# Substitutions in a nanobody against a yippee-like protein

The target is Protein yippee-like from Streptophytina, possibly a single domain of it: MGRLYLIQLDGRIYSCRNCRSHLAQCDELVSKSFHCRHGKAYLFNTVVNVSVGPLEDRMMTTGKHTVADIFCNSCQQVVGWKYEVAFEKSQKYKEGKFILERAKMVDGDGSDSFPISDGDDE

The starting binder is a 116-residue nanobody: EVQLQASGGGLVQAGGSLRLSCAASRSISRMYAMGWYRQAPGKQRELVASILWNGKTLYPDSVKGRFAISRDNAENTVYLQMNSLKPEDTAVYYCNTGQRGSDAFWGQGTQVTVSS

Folding the sequences together gives this model.
Amino acid sequence: MGRLYLIQLDGRIYSCRNCRSHLAQCDELVSKSFHCRHGKAYLFNTVVNVSVGPLEDRMMTTGKHTVADIFCNSCQQVVGWKYEVAFEKSQKYKEGKFILERAKMVDGDGSDSFPISDGDDE
Amino acid sequence: EVQLQASGGGLVQAGGSLRLSCAASRSISRMYAMGWYRQAPGKQRELVASILWNGKTLYPDSVKGRFAISRDNAENTVYLQMNSLKPEDTAVYYCNTGQRGSDAFWGQGTQVTVSS
């Protein structure tokens, strides 16, 4: 039996598009140059308020990885994945890091009217 | 198409118990998480129980020790046993599932009313 506790982040953040639970601080962003099946994806050092699903091997453009999908603790939507193992040496920097799918998140907590993120040109 | 059907709500006195059921129209054995939510008038919907793919359960402090989630994969059903009910547990209760690539499925919910 585990405790559900939702962390509140300060400053500039990304939140779950469905339920507005906080997912990551902008200053944890490593790269906006990733892609998922539904479009752009962003790599983060750490995320909050997610649970990790079962490990799966996936063959990606950059080689074999072991990953697990991550899903929002509040609404249970899948929001991205966690890299557990990268088998190519050049890809090892991803291990322990998290992808959030751009289509699954909003800038801020969704209560403010922000312009679309600075990724509009990407 | 209806994916989830919640039932088992009703009127109960404080200190009483209810058991809610959520029947799914397809197999739940591969779902990452199944959960129960509640929404009282004027409040946001909140998660009150979740059961994960590996059997781990999660509860907020407001219900921990009083609510128990379980699932029966053979019947494609998730249950919420609610004990020691309080008037503040009064809400519409909904079930939902986490599935890769799926939208959130919200049913009509089932009303639970706890009188003092």
């Amino acid at each position: 039996m585990g405790r559900l506790y939702l962390i509140q982040l300060d400053g500039r953040i990304y939140s779950c598009r469905n339920c507005r639970s906080h997912l990551a601080q902008c200053d944890e962003l490593v790269s906006k140059s990733f892609h998922c099946r539904h479009g752009k994806a962003y790599l983060f050092n750490t995320v909050v308020n997610v649970s990790v699903g079962p490990l799966e091997d996936r063959m990606m453009t950059t080689g074999k990885h072991t990953v697990a999908d991550i899903f929002c603790n509040s609404c249970q939507q899948v929001v991205g994945w966690k890299y557990e193992v990268a088998f190519e040496k050049s890809q090892k920097y991803k291990e322990g890091k998290f992808i959030l799918e751009r289509a699954k998140m909003v800038d801020g907590d969704g209560s403010d009217s922000f312009p679309i993120s600075d990724g509009d040109d990407e | 198409e209806v994916q989830l059907q919640a039932s088992g709500g009703g009127l109960v006195q404080a200190g009483g118990s209810l058991r809610l059921s959520c029947a799914a129209s397809r197999s739940i054995s591969r779902m990452y998480a199944m959960g129960w939510y509640r929404q009282a008038p004027g409040k946001q919907r909140e998660l009150v129980a979740s059961i994960l793919w590996n059997g781990k359960t999660l509860y907020p402090d407001s219900v921990k020790g009083r609510f128990a989630i379980s699932r029966d994969n053979a019947e494609n059903t998730v249950y919420l046993q609610m004990n020691s009910l309080k008037p503040e547990d009064t809400a519409v209760y909904y079930c939902n599932t986490g599935q890769r690539g799926s939208d959130a499925f919200w049913g009509q919910g089932t009303q639970v009313t706890v009188s003092s």

The site takes in the target's N-terminal Met1 to Leu4, strand residues Ser51, Val52, Asp69 and Phe71, the loop residues Gly53, Pro54 and Asn73 to Val78, and helical Lys104. Numbering is sequential along each chain and follows no antibody scheme. Every structure and outcome here is computed, and none has been measured.

Each mutant is made from, and compared with, the working design, meaning the best so far. Substitutions are always in the binder.

## Trp53Leu/Tyr59Phe

Can I order Trp53Leu/Tyr59Phe without worrying about losing binding? No, predicted binding drops sharply, and the mutant has no reliable placement on the target.

In CDR2, Trp53 hydrogen-bonds to the backbone of target Val52 and lies against Gly53 and Pro54. Tyr59 rests on target Met1 and pairs its backbone with Gly2 and Leu4. Leucine lacks tryptophan's broad ring and hydrogen-bond donor, while phenylalanine lacks the hydroxyl. Either loss could matter.

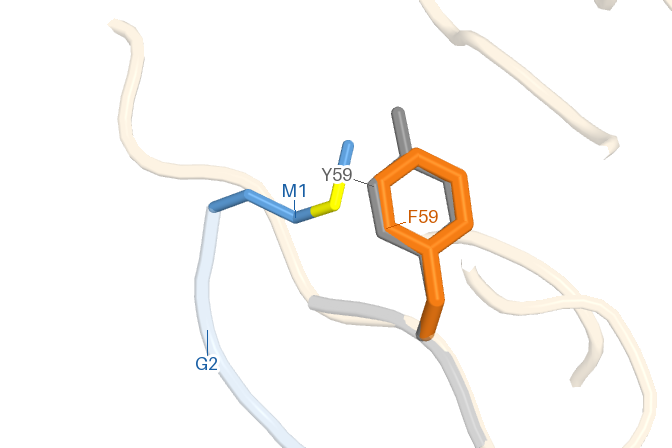
Tyr59Phe, laid onto the earlier pose near target Met1 and Gly2, with the old side chain gray, the new one orange and target residues blue. Each close-up shows one of several predicted models, with close polar atoms joined by dashes; only those that persist from model to model count as bonds in the text.

## Tyr32Leu/Met34Val

Is binding better after Tyr32Leu/Met34Val, or not? Better, the prediction says, and this becomes the working design.

In CDR1, Leu32 keeps tyrosine's packing on target Pro54 and Phe71 but gives up contact with Val78 and Asp69, including a hydrogen bond. Met34 only grazes target Gln76, whereas the backbones of Val34 and neighbouring Gly35 now hydrogen-bond to it. A compact hydrophobic pair may seat the loop better, though neither substitution can be credited alone.

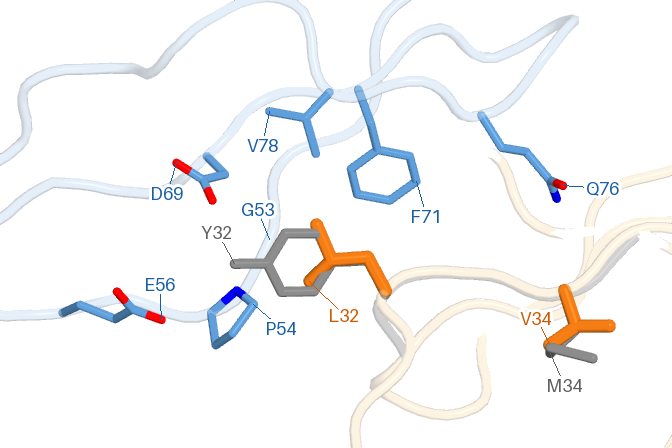
Tyr32Leu/Met34Val with target Pro54, Asp69, Phe71, Gln76 and Val78.

## Leu32Ser/Ser102Lys

Which direction does affinity move with Leu32Ser/Ser102Lys? Downward, in the model.

Ser32 still meets target Phe71 but loses Pro54, while CDR3 position 102 only brushes target Gln77 before and after. Binder Ala33, Tyr37 and Leu47 also lose contacts, and binder Arg100 nears the like-charged target Arg58. Serine is probably too small and polar for this hydrophobic patch, although the lysine may contribute.

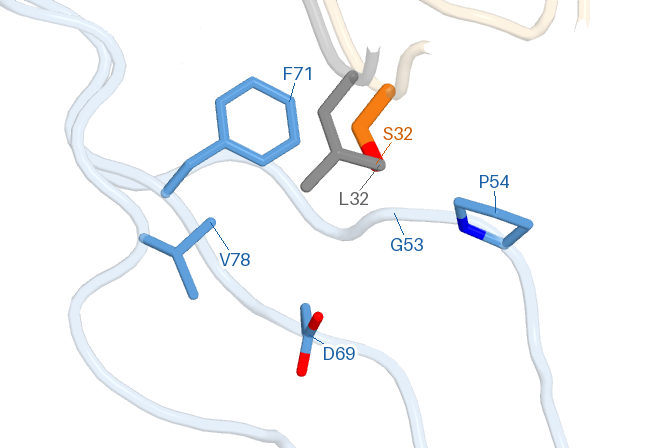
Leu32Ser with target Pro54, Phe71 and Val78.

## Thr57Ser/Ser102Ala

Does Thr57Ser/Ser102Ala favour or disfavour binding? It is predicted to do neither, so the working design stays.

CDR2 position 57 bonds to target Gly2 through the backbone, which serine does just as threonine does. Ala102 merely skims target Asn18 and Gln77. Neither side chain appears to carry much load.

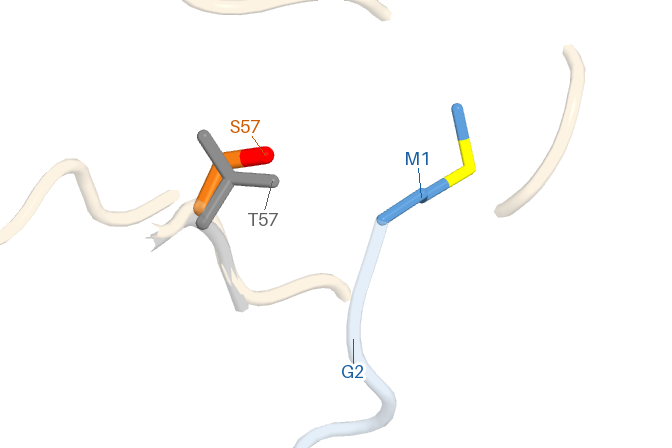
Thr57Ser beside target Met1 and Gly2.

## Leu52Phe/Gly101Asn

Can Leu52Phe/Gly101Asn out-bind the working design? No, it falls short in the prediction.

CDR2 Leu52 packs against target Phe71, but the larger phenylalanine lies against Ser51 instead. Binder Trp53 and Tyr37 lose their bonds to the backbones of target Val52 and Ser74, and Asn101 in CDR3 gains only a glancing touch on Gln77. The ring may be displacing CDR2.

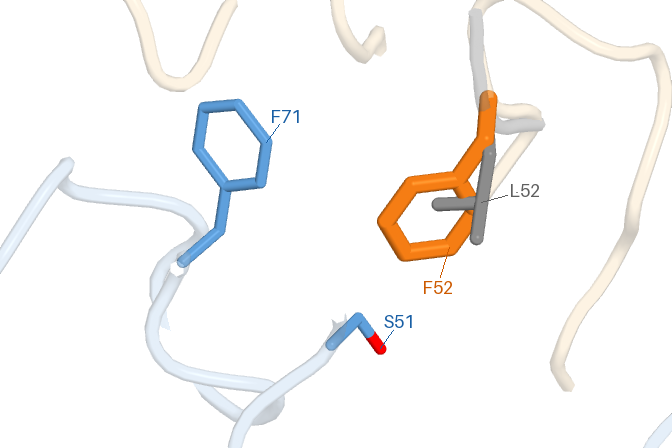
Leu52Phe with target Ser51 and Phe71.

## Ser50Thr/Gly101Leu

Is Ser50Thr/Gly101Leu safe to order? No, binding is expected to drop.

Thr50 in CDR2 preserves serine's hydrogen bond to target Gln76, and position 101 has no lasting contact either way. However, binder Gly35 loses its bond to Gln76, Tyr37 its bond to target Ser74, and Lys64 its packing on target Met1. The added methyl may crowd Gln76, or CDR3 may need glycine's flexibility.

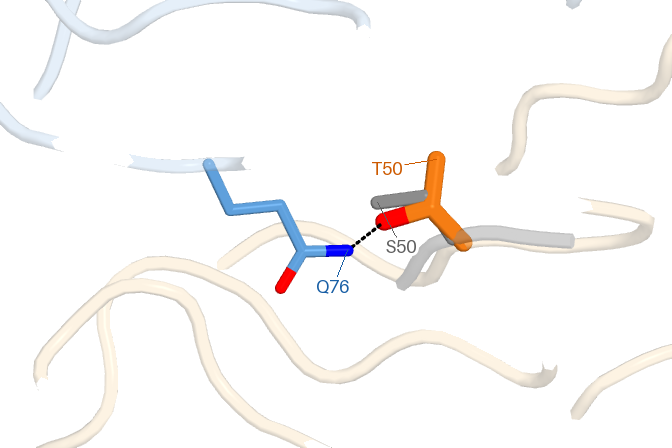
Ser50Thr beside target Gln76.

## Ala104Pro

Is binding better after Ala104Pro? Not better; the prediction is essentially unchanged, and alanine stays.

Neither residue makes lasting target contact from this CDR3 position, which probably explains why a rigid proline is tolerated. Binder Arg100 approaches target Arg58 without evident cost.

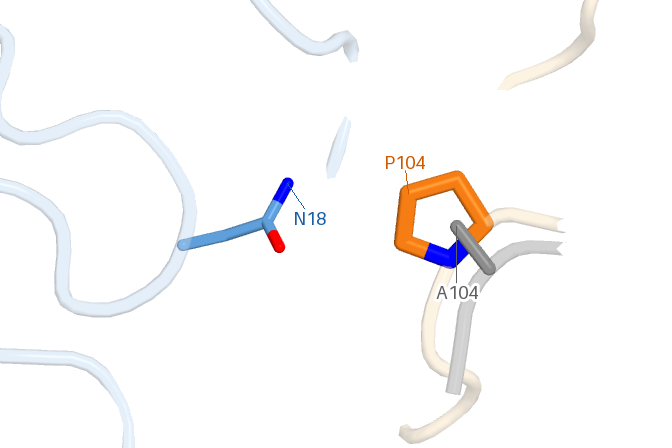
Ala104Pro with target Asn18.

## Leu32Ser/Leu52Ile

Which way does affinity move with Leu32Ser/Leu52Ile? Steeply downward in the model, which finds no convincing pose.

Both leucines pack on target Phe71, and Leu32 also covers Pro54. Serine removes hydrophobic surface, while isoleucine moves the branch closer to the backbone. The earlier Ser32 mutant suffered less, hinting that shape at position 52 matters too.

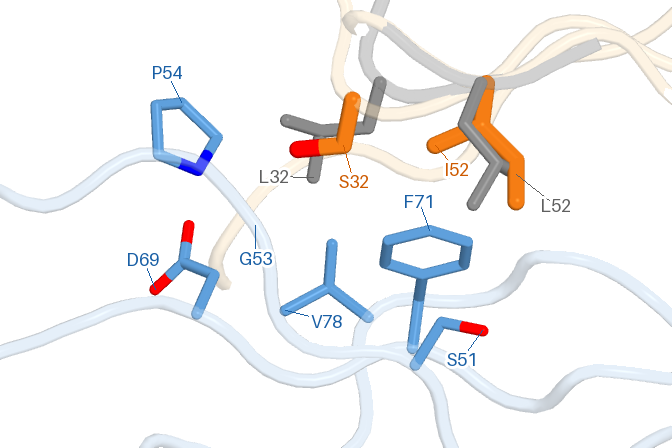
Leu32Ser/Leu52Ile with target Ser51, Pro54, Phe71 and Val78.

## Leu52Ser/Gly98Tyr

Does Leu52Ser/Gly98Tyr favour binding? It is predicted to disfavour it strongly, leaving no dependable binding mode.

Serine removes the leucine that covers target Phe71. Tyrosine puts a large ring where CDR3 Gly98 lies just within reach of target Cys75, Gln76 and Gln77. Lost packing, crowding or both could be responsible.

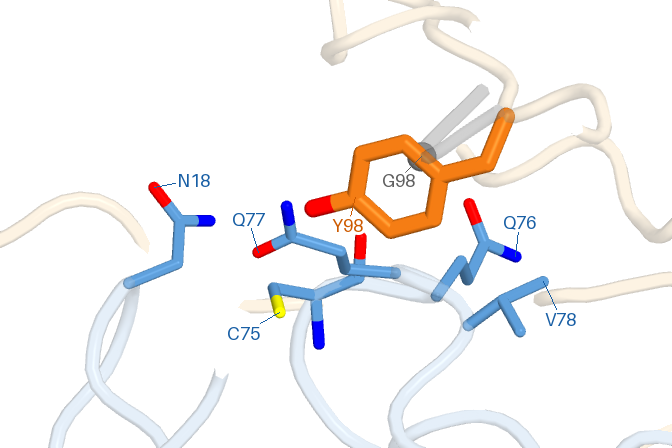
Gly98Tyr laid onto the earlier pose, near target Cys75, Gln76 and Gln77.

## Gly98Ala

Can Gly98Ala out-bind the working design? Yes, the model says it can, and alanine is carried forward.

Ala98 packs against target Gln76, which glycine only grazes. The backbone of binder Gln99 now hydrogen-bonds to Gln77 and to the backbones of Gln76 and Val78. Binder Ala33 loses its packing on Gln76, and Tyr37 its bond to target Ser74. The methyl probably fills a small gap and steadies CDR3 along the target loop.

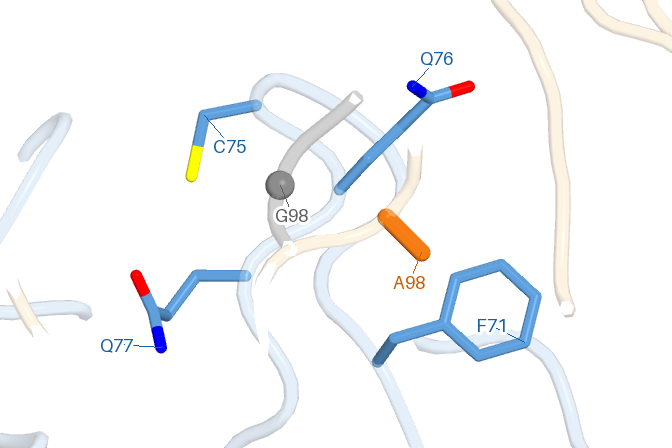
Gly98Ala with target Phe71, Cys75, Gln76 and Gln77.

## Gly35Ala

Can I order Gly35Ala without risking binding? No, predicted binding falls.

Ala35 keeps the CDR1 backbone bond to target Gln76 and adds packing on it, while binder Tyr37 and Thr97 gain bonds to target Ser74 and Gln76 respectively. Yet binder Ser50 loses its bond to Gln76, and Pro60 leaves target Leu4. The methyl may nudge Gln76 out of its preferred position, so added contacts need not mean a better fit.

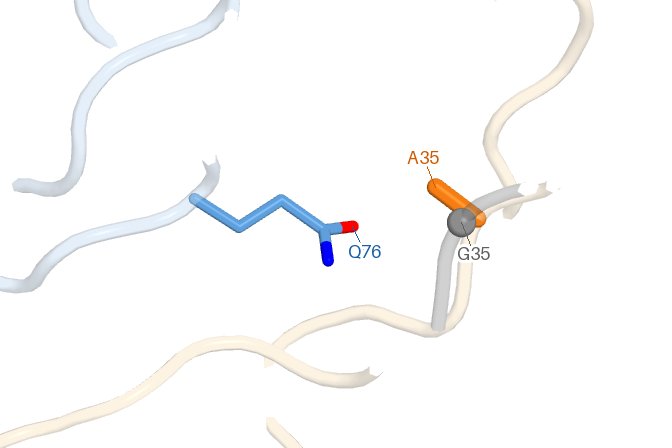
Gly35Ala beside target Gln76.

## Asn54Asp

Is binding better after Asn54Asp, or not? It is predicted to be about the same, and asparagine stays.

This CDR2 position has no persistent target contact with either residue, so the new negative charge presumably has little to attract or repel.

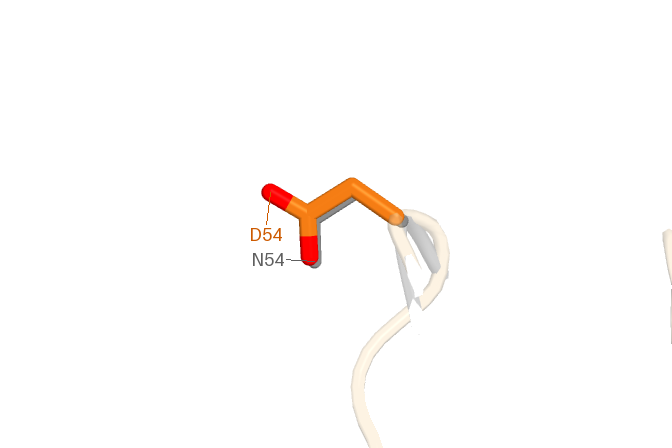
Asn54Asp, with no target residue close enough to be drawn.

## Val34Phe/Gly35Gln

Where does affinity go with Val34Phe/Gly35Gln? Far downward in the prediction, with no trustworthy pose.

In the working design, Val34 now only brushes target Gln76, while the Gly35 backbone bonds to it. Since even alanine is unfavourable at 35, glutamine probably crowds that spot. Position 34 usually faces a nanobody's core, where phenylalanine could cause further strain.

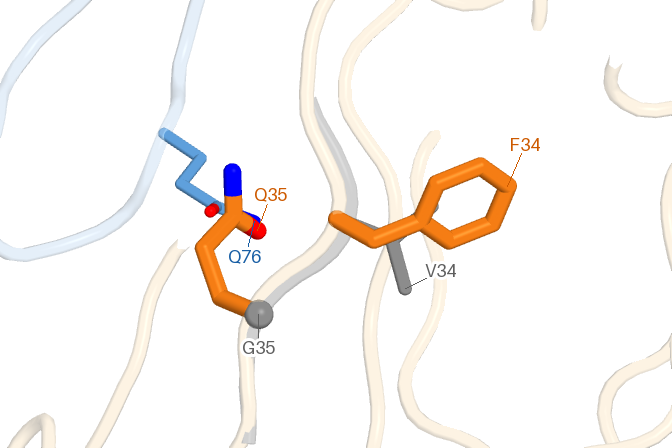
Val34Phe/Gly35Gln laid onto the earlier pose, near target Gln76.

## Leu58Ile/Arg100Val

Does Leu58Ile/Arg100Val favour or disfavour binding? The model says it disfavours it.

CDR3 Arg100 forms a salt bridge with target Asp69 and packs on Val78. Valine does neither, although its backbone bonds to target Gln77 and Lys104. In CDR2, position 58 shifts its packing from target Gly2 to Leu4, which binder Pro60 no longer touches. The lost charge pair is a plausible cause, but it is not tested alone.

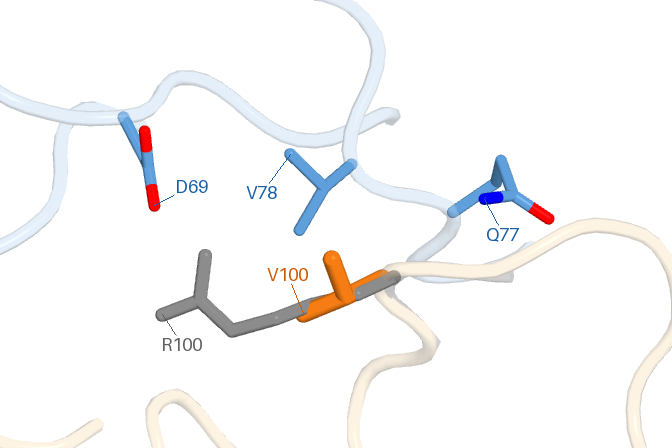
Arg100Val with target Asp69, Gln77 and Val78.

## Val34Pro

Can Val34Pro out-bind the working design? No, it is predicted to fall far short and finds no settled pose.

Valine's faint contact with target Gln76 cannot explain so large an effect. Proline removes a backbone NH and restricts the chain, probably distorting the strand that presents binder Gly35 to Gln76.

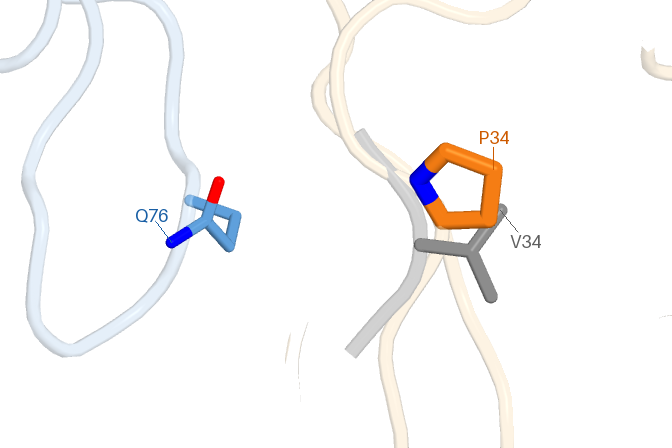
Val34Pro laid onto the earlier pose, near target Gln76.

## Thr57Glu/Gln99Arg

Can I order Thr57Glu/Gln99Arg without worrying about binding? Yes, it is expected to improve, and both substitutions enter the working design.

Glu57 keeps the backbone pairing with target Gly2. Arg99 keeps the backbone bonds to target Gln76, Gln77 and Val78. These unchanged contacts do not explain the gain. Longer-range electrostatics might contribute, but neither substitution is isolated.

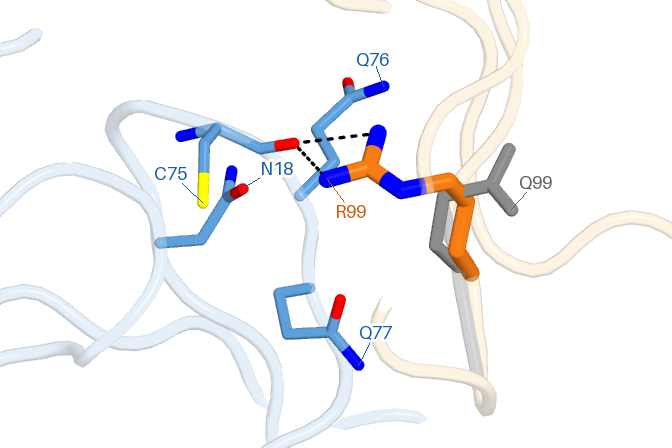
Gln99Arg with target Asn18, Cys75, Gln76 and Gln77.

## Arg99Ile/Ser102His

Is binding better after Arg99Ile/Ser102His? It is not; the prediction is worse.

Ile99 loses the backbone bonds to the target loop and only grazes Val78, while His102, like serine, just brushes target Gln77. Binder Arg100 loses its backbone bonds to target Gln77 and Lys104, and Tyr37 shifts from Gln76 to Ser74 and Cys75. Isoleucine's branching may pull CDR3 out of register, though histidine could share the blame.

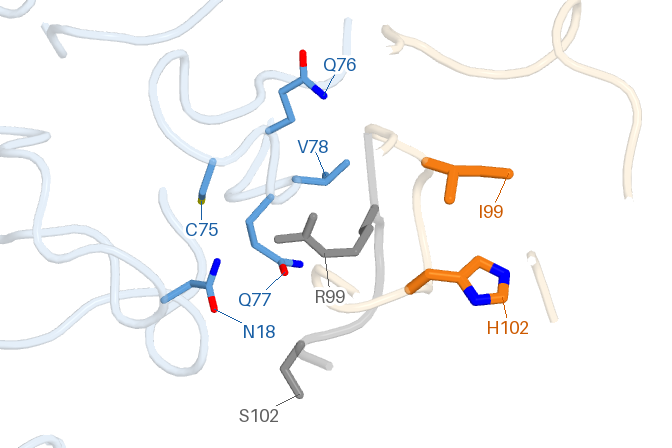
Arg99Ile/Ser102His with target Asn18, Gln76, Gln77 and Val78.

## What the target wants from a binder

The best design carries Tyr32Leu/Met34Val/Thr57Glu/Gly98Ala/Gln99Arg: EVQLQASGGGLVQAGGSLRLSCAASRSISRMLAVGWYRQAPGKQRELVASILWNGKELYPDSVKGRFAISRDNAENTVYLQMNSLKPEDTAVYYCNTARRGSDAFWGQGTQVTVSS

It is predicted to bind far better than the starting design, with moderate confidence in the modelled interface.

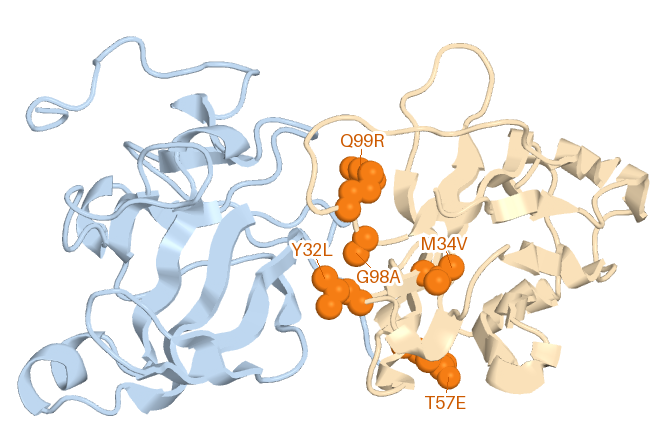
The final complex, with the target pale blue, the binder pale orange and side chains that differ from the start as orange spheres.

The predictions favour a close fit around target Gln76, with binder Gly35 leaving room, Tyr37 and Ser50 supplying hydrogen bonds, and Ala98 adding a methyl. They favour leucines at 32 and 52 against target Phe71, and Trp53 over target Gly53 and Pro54.

In CDR3, they favour a long polar residue at 99, whose backbone follows target Gln76 to Val78, and Arg100 opposite target Asp69. At the target's N-terminus, binder residues 57 and 59 pair through their backbones, so 57 accepts varied side chains, while Asp61 forms a salt bridge with target Arg3. Binder positions 54 and 104 tolerate the substitutions tried.

The predictions argue against proline at 34 and any enlargement at 35. With less certainty, since these come in pairs, they also discourage serine at 32, replacing Leu52 or Gly101, a bulky ring at 98, and branched hydrophobic residues at 99 or 100.